The binder covered a patch of the target, a DUF2262 domain-containing protein, where a largely nonpolar sheet face meets a helix, with acidic residues around the rim.

Target: MIDQDPTANLPLDEAFEKNGLQLRYPGFWQLEYTEEGETSSVTILTETTAFWMVSIVPGTATADEVLDAALESYQEEYDEFDVYERKMDKSNSWMTQELEVVCHDLITNVALNAIELEECSLFVLYQGEDADLDEKRSTFDVITGSLRVIPEEIGG

Starting minibinder: MRRRRKEEIEDLIEELYNIFKEGAGASFLREAFKAIKEGEFSDEEKEELIEAAMRLFVIYVLRRIRR

Folding the sequences together gives this model.
């Protein structure tokens, strides 16, 4: 019997589709869809502090611009942070940047991900306490890889 | 587990977030954490409030990303 990582073999047995965004995720986790004004997001909550989130960024923003804006938000709100080198994933063209933030003795790891598509960008966030995020990261990567955008349905 | 107090606390943080998004500035987490720390909450309640505030902060991040 080999059972080394309870999330490493999770089937992505649930599908979500709304407003031009498609993805698959483990049915054991909880999905929340949020709309506020013109902004929408899908959040996938695990049984730990770790969570995954995606949002469609309309317009012509580059992946660098998306990550810059996200990073600025964290830097304005946190007193202590480490920002790691921004990288382009050669296999899938996602731009990634990791940071570690501290506020009131809570240490949280954040992975910022963005990809530039033809008529929009996608922003994906992984966040959680170090051990929790490490445990879930491989599954989060598979969820990110399942993302599809139907341009004609974006924005309703 | 029944947590009417949890729902009330989450509603309060969401109201604070709405105030800040209307132009109060970018210090939502610092103000929320200060209020949570100074409030009469148990250590377990403080942890739940901090986690809720961190998730609400992501909505603010999304607003900063938009052009």
């Amino acid at each position: 019997m080999i059972d080394q990582d309870p999330t490493a073999n999770l089937p992505l047995d649930e599908a979500f589709e709304k407003n031009g965004l498609q993805l698959r995720y483990p049915g054991f986790w909880q999905l929340e869809y949020t709309e506020e004004g013109e902004t929408s997001s899908v959040t996938i909550l695990t049984e730990t502090t770790a969570f995954w989130m995606v949002s469609i960024v309309p317009g012509t923003a580059t992946a660098d611009e998306v990550l810059d804006a996200a990073l600025e938000s964290y830097q304005e709100e946190y007193d202590e942070f480490d920002v790691y080198e921004r990288k382009m994933d050669k296999s899938n063209s996602w731009m990634t940047q990791e940071l570690e933030v501290v506020c009131h003795d809570l240490i949280t790891n954040v992975a910022l991900n963005a990809i530039e598509l033809e008529e929009c960008s996608l922003f994906v966030l992984y966040q959680g306490e170090d051990a929790d995020l490490d445990e879930k990261r491989s599954t989060f990567d598979v969820i990110t890889g399942s993302l599809r955008v139907i341009p004609e349905e974006i924005g309703g | 587990m029944r947590r009417r107090r949890k729902e009330e606390i989450e509603d309060l943080i969401e109201e604070l977030y709405n105030i800040f998004k209307e132009g109060a500035g970018a210090s939502f987490l610092r103000e929320a954490f200060k209020a949570i720390k100074e409030g009469e909450f148990s250590d377990e309640e403080k942890e739940e409030l901090i986690e809720a505030a961190m998730r609400l902060f992501v909505i603010y991040v999304l607003r900063r990303i938009r052009r």

All structures and binding effects described here were computed, and none was measured. Each mutant of the binder was compared with the baseline, the best design up to that point.

## Mutant 1: L29H/M54A/R55W

Binder L29, in helix 2, lay against target E77 and Y78, while M54 and R55, in helix 3, touched target T108 and F51, respectively. Mutating all three gave a predicted loss. No reliable complex emerged, so the damage could not be traced to any one mutation.

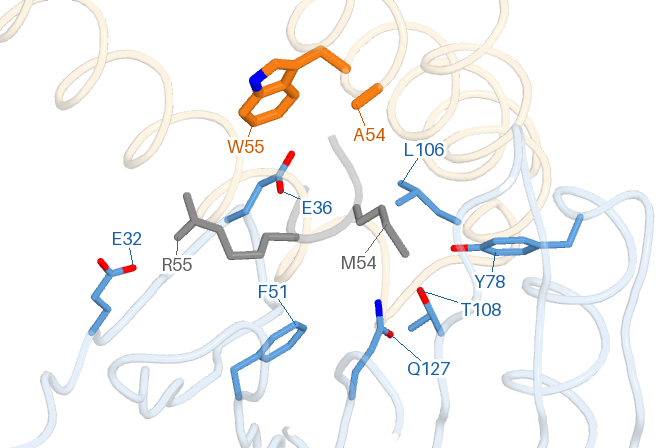
R55W and M54A overlaid on the earlier pose near target F51 and T108, with old side chains gray, new ones orange and target residues blue. Each close-up shows one of several predicted models, with close polar atoms joined by dashes; only those that persist from model to model count as bonds in the text.

## Mutant 2: I65R

Binder I65, late in helix 3, sat among target V57, V66, A69, A70 and F123. Arginine was predicted to be deleterious. The mutant could not be placed with confidence, plausibly because this nonpolar pocket offered nothing to offset a buried charge.

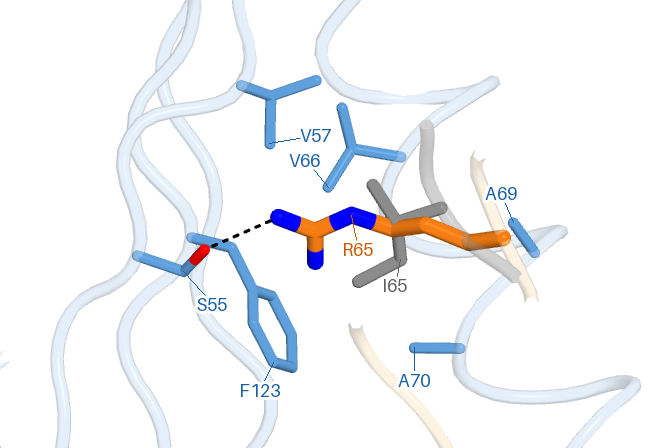
I65R with target V57, V66, A69, A70 and F123.

## Mutant 3: E51S

Binder E51, in helix 3, only grazed target T49. Serine was predicted to be neutral and was not adopted. It brushed the same residue, suggesting that this position contributed little to the starting interface.

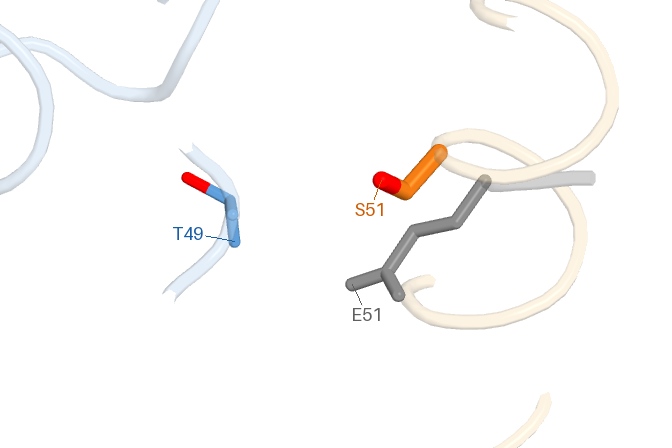
E51S beside target T49.

## Mutant 4: F28L

Binder F28, at the start of helix 2, hydrogen-bonded to target E77 through its backbone. Leucine brought a large predicted gain and entered the baseline. The backbone bond persisted and binder R63 lost its salt bridge to target E36, so the contacts did not explain the improvement.

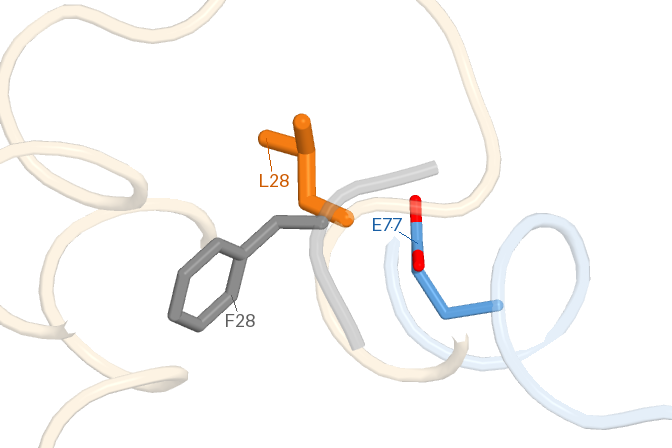
F28L beside target E77.

## Mutant 5: R66N

At the end of helix 3, binder R66 leaned on target E38, T39 and P58 and hydrogen-bonded to the E38 backbone. Asparagine was predicted to be beneficial and was kept. It made only glancing contact with target T39, V57 and P58. Elsewhere, binder R30 gained a hydrogen bond to the target Y78 backbone and binder K37 reached target H104, so the benefit may have come from better seating of helix 2.

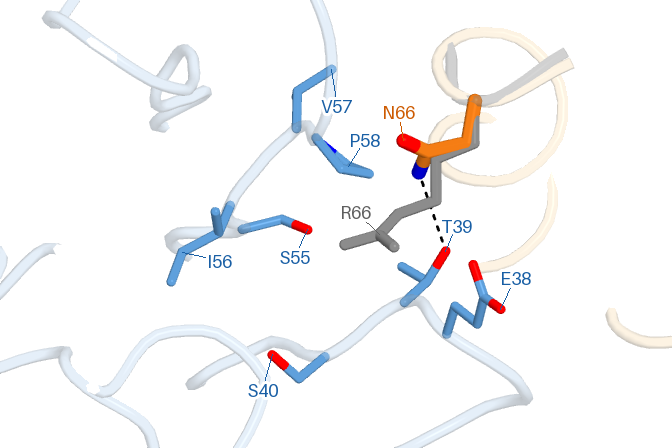
R66N with target E38, T39, V57 and P58.

## Mutant 6: L29I

Binder L29 rested on target E77 and Y78, its backbone bonded to E77. Isoleucine caused a large predicted loss. It touched only target E77, and the backbone bonds from binder positions 28 and 29 disappeared. Branching close to the backbone may have disturbed the way this helix end met the carboxylate.

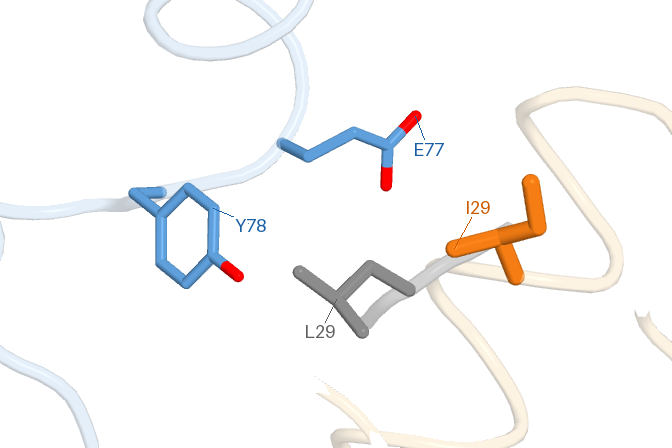
L29I with target E77 and Y78.

## Mutant 7: M54F

In this baseline, binder M54 lay against target Y78. The mutation was predicted to be deleterious. Phenylalanine met target C103, L106 and T108 instead, and binder R30 lost its bond to the target Y78 backbone. The rigid ring probably fitted less well than flexible methionine.

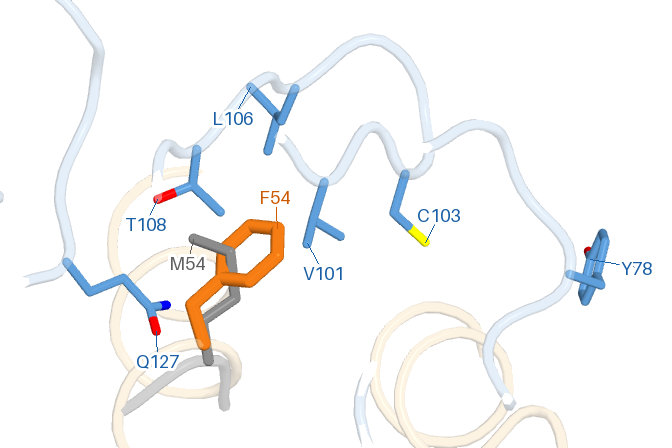
M54F among target Y78, C103, L106 and T108.

## Mutant 8: L29Y

Tyrosine replaced binder L29, which contacted target E77 and Y78. A large predicted loss followed. The new residue hydrogen-bonded to target Y78 but gave up leucine's packing and backbone bond, and binder S27 also let go of target E77. Together with L29I, this suggested a site specific to leucine's shape.

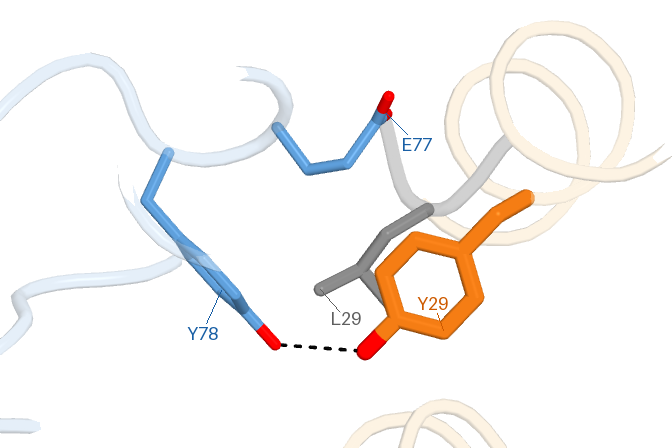
L29Y with target E77 and Y78.

## Mutant 9: E47V/V58W/L62V

Along binder helix 3, E47 had no lasting contact, V58 touched target F51 and L125, and L62 touched target T39, M53, S55 and F123. The combination produced a predicted gain and became the baseline.

Binder V47 now met target L106, W58 spread across target S41, T43, F51, M53 and L125, and the smaller V62 retained target S55 and F123. Broader coverage of the sheet was a likely reason, with valine perhaps making room for tryptophan one turn away, although the three contributions were not separated here.

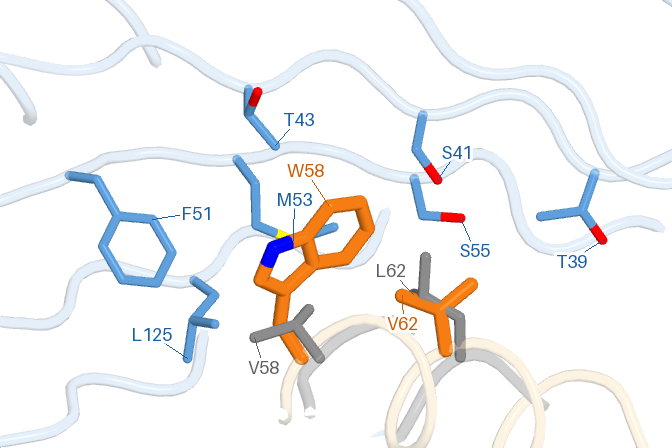
V58W and L62V over target S41, T43, F51, M53, S55 and L125.

## Mutant 10: M54F

Binder M54 now touched target Y78 and L106 and had a backbone hydrogen bond to target Q127. In this setting, phenylalanine was predicted to be strongly deleterious. The ring lay against target Y74, V101 and Q127, while binder S27 and R30 lost polar links to target E76, E77 and D79. Both phenylalanine mutants thus gave up contact with target Y78 at this position and appeared to unsettle helix 2.

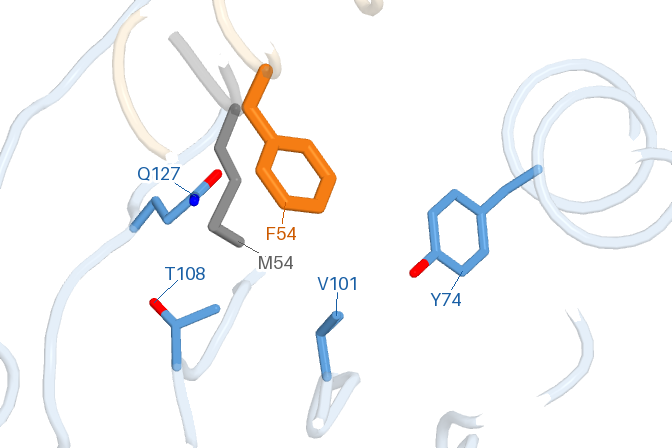
M54F near target Y74, V101 and Q127, with the old binder overlaid on the new pose.

## Mutant 11: E48Q

Binder E48, in helix 3, made no persistent contact with the target. Glutamine gave a large predicted loss. It made none either, though binder L28 lost its bond to target E77 and binder I65 left target A69. Local contacts offered no explanation, but an indirect effect of removing the charge was possible.

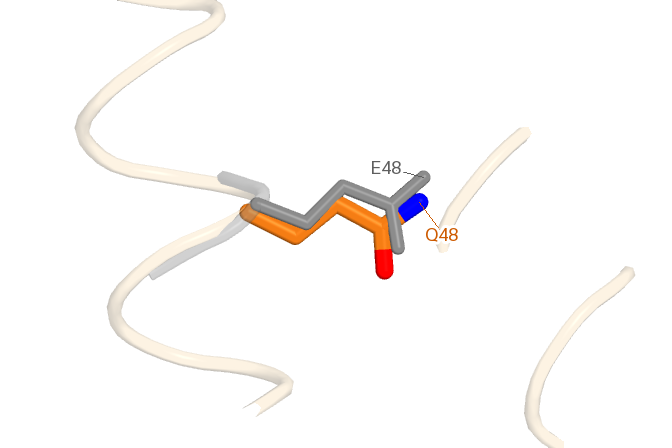
E48Q, with no target residue near enough to draw.

## Mutant 12: W58A

Binder W58 spanned target S41, T43, F51, M53 and L125. Trimming it to alanine was predicted to be strongly deleterious. Only target F51 and M53 stayed within its reach, and binder V47 and I50 lost contacts as well. This single mutation supported the inference that the broad indole ring mattered to this baseline.

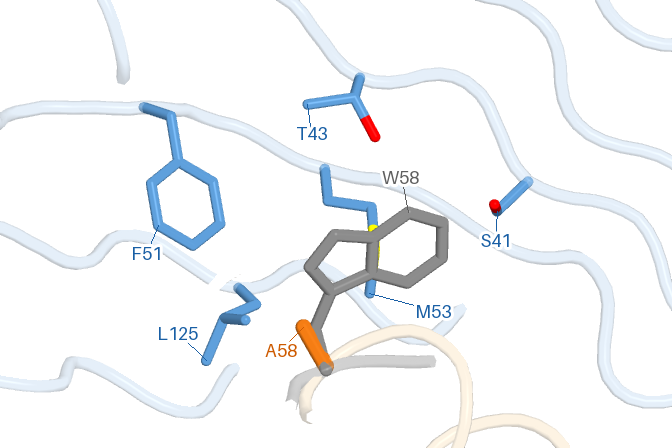
W58A over target S41, T43, F51, M53 and L125.

## Mutant 13: S27G/R30P/F33L

Binder S27, in the loop before helix 2, bonded to target E77 through its backbone. Binder R30 hydrogen-bonded to target E76 and E77 and formed a salt bridge with D79, while binder F33 touched target Y78 and C103. The result was a large predicted loss.

Glycine preserved its backbone bond, but proline merely rested on target E77 and leucine retained only target C103. Proline lacks both a backbone NH and a charge, making it a plausible but unproven culprit.

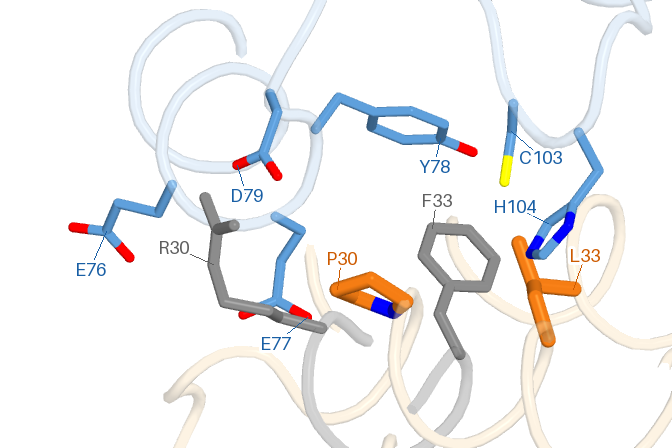
R30P and F33L with target E76, E77, Y78, D79 and C103.

## Mutant 14: R30H/Y60L/N66L

Binder R30 engaged target E76, E77 and D79, binder Y60 skimmed target E77, and binder N66 hydrogen-bonded to target T39. Together the mutations were predicted to be strongly deleterious. No dependable binding mode was found. Losing arginine beside the acidic rim may have contributed, but its effect was not isolated.

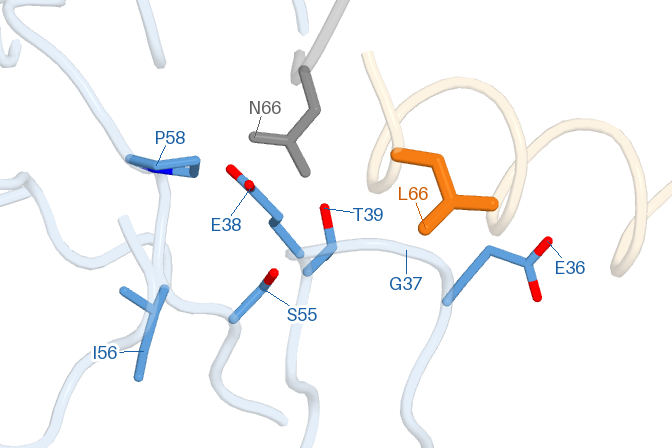
N66L overlaid on the earlier pose near target E38, T39 and P58.

## Mutant 15: E51Q

Binder E51 now lay on target L106, close to the like charge of target E129. Glutamine led to a large predicted loss. It hydrogen-bonded to E129, seemingly a better pairing, but binder W58 lost target L125 and binder R64 lost target S73. Helix 3 may have shifted, though the contacts did not readily account for so large an effect.

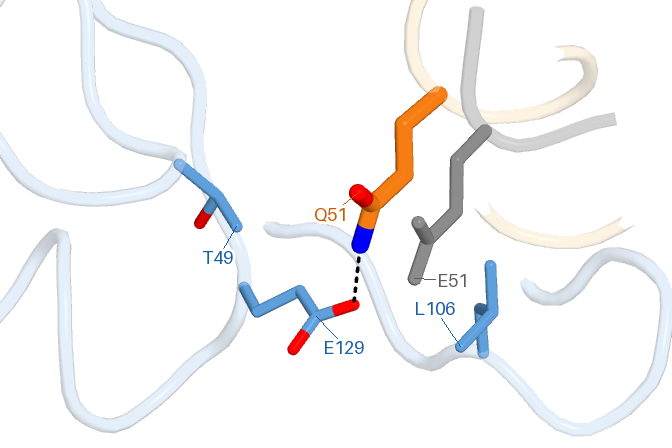
E51Q with target T49, L106 and E129.

## Mutant 16: F33I/K37H/M54N

Binder F33 touched target Y78 and C103, binder K37 grazed target C103 and H104, and binder M54 contacted target Y78, L106 and Q127. This mutant showed a large predicted loss. Its placement was uncertain, possibly because two nonpolar partners of target Y78 had been replaced at once.

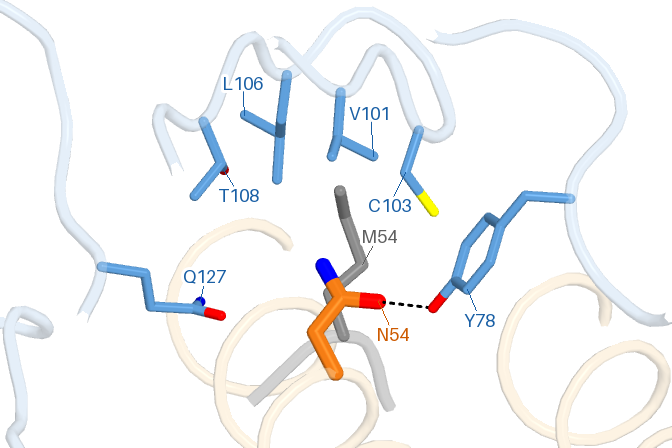
M54N among target Y78, C103, L106 and Q127.

## What the predictions favored

The best design was mutant 9, which carried F28L/E47V/V58W/L62V/R66N. It had a confidently modelled interface and a large predicted gain over the start.

Final binder: MRRRRKEEIEDLIEELYNIFKEGAGASLLREAFKAIKEGEFSDEEKVELIEAAMRLFWIYVVRRINR

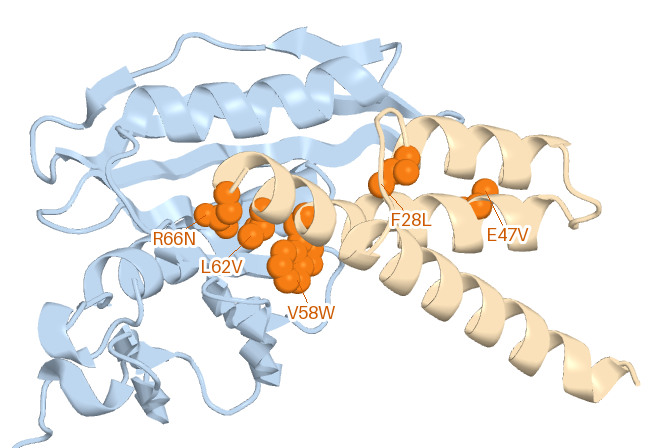
The final complex, with the target pale blue, the binder pale orange and side chains that differ from the start as orange spheres.

At the target's acidic rim, the predictions favored an undisturbed binder backbone at positions 27 to 30, bonded to target E77. Leucine was preferred at 28, for unclear reasons, and at 29, against target Y78. Binder R30 supplied a positive charge for target D79, and binder F33 covered target Y78 and C103, though neither was mutated alone.

Along binder helix 3, they favored nonpolar side chains sized to each site: flexible methionine at 54, broad tryptophan at 58 (introduced with valines at 47 and 62), and isoleucine at 65 in the pocket beside target F123. Binder F57 and V61 lined the target helix but were never varied, and asparagine was preferred to arginine at 66.

The predictions argued against isoleucine or tyrosine at binder position 29, phenylalanine at 54, alanine at 58 and arginine at 65. In the final design they also favored keeping glutamate over glutamine at 48 and 51, even though the contacts made those charges look dispensable.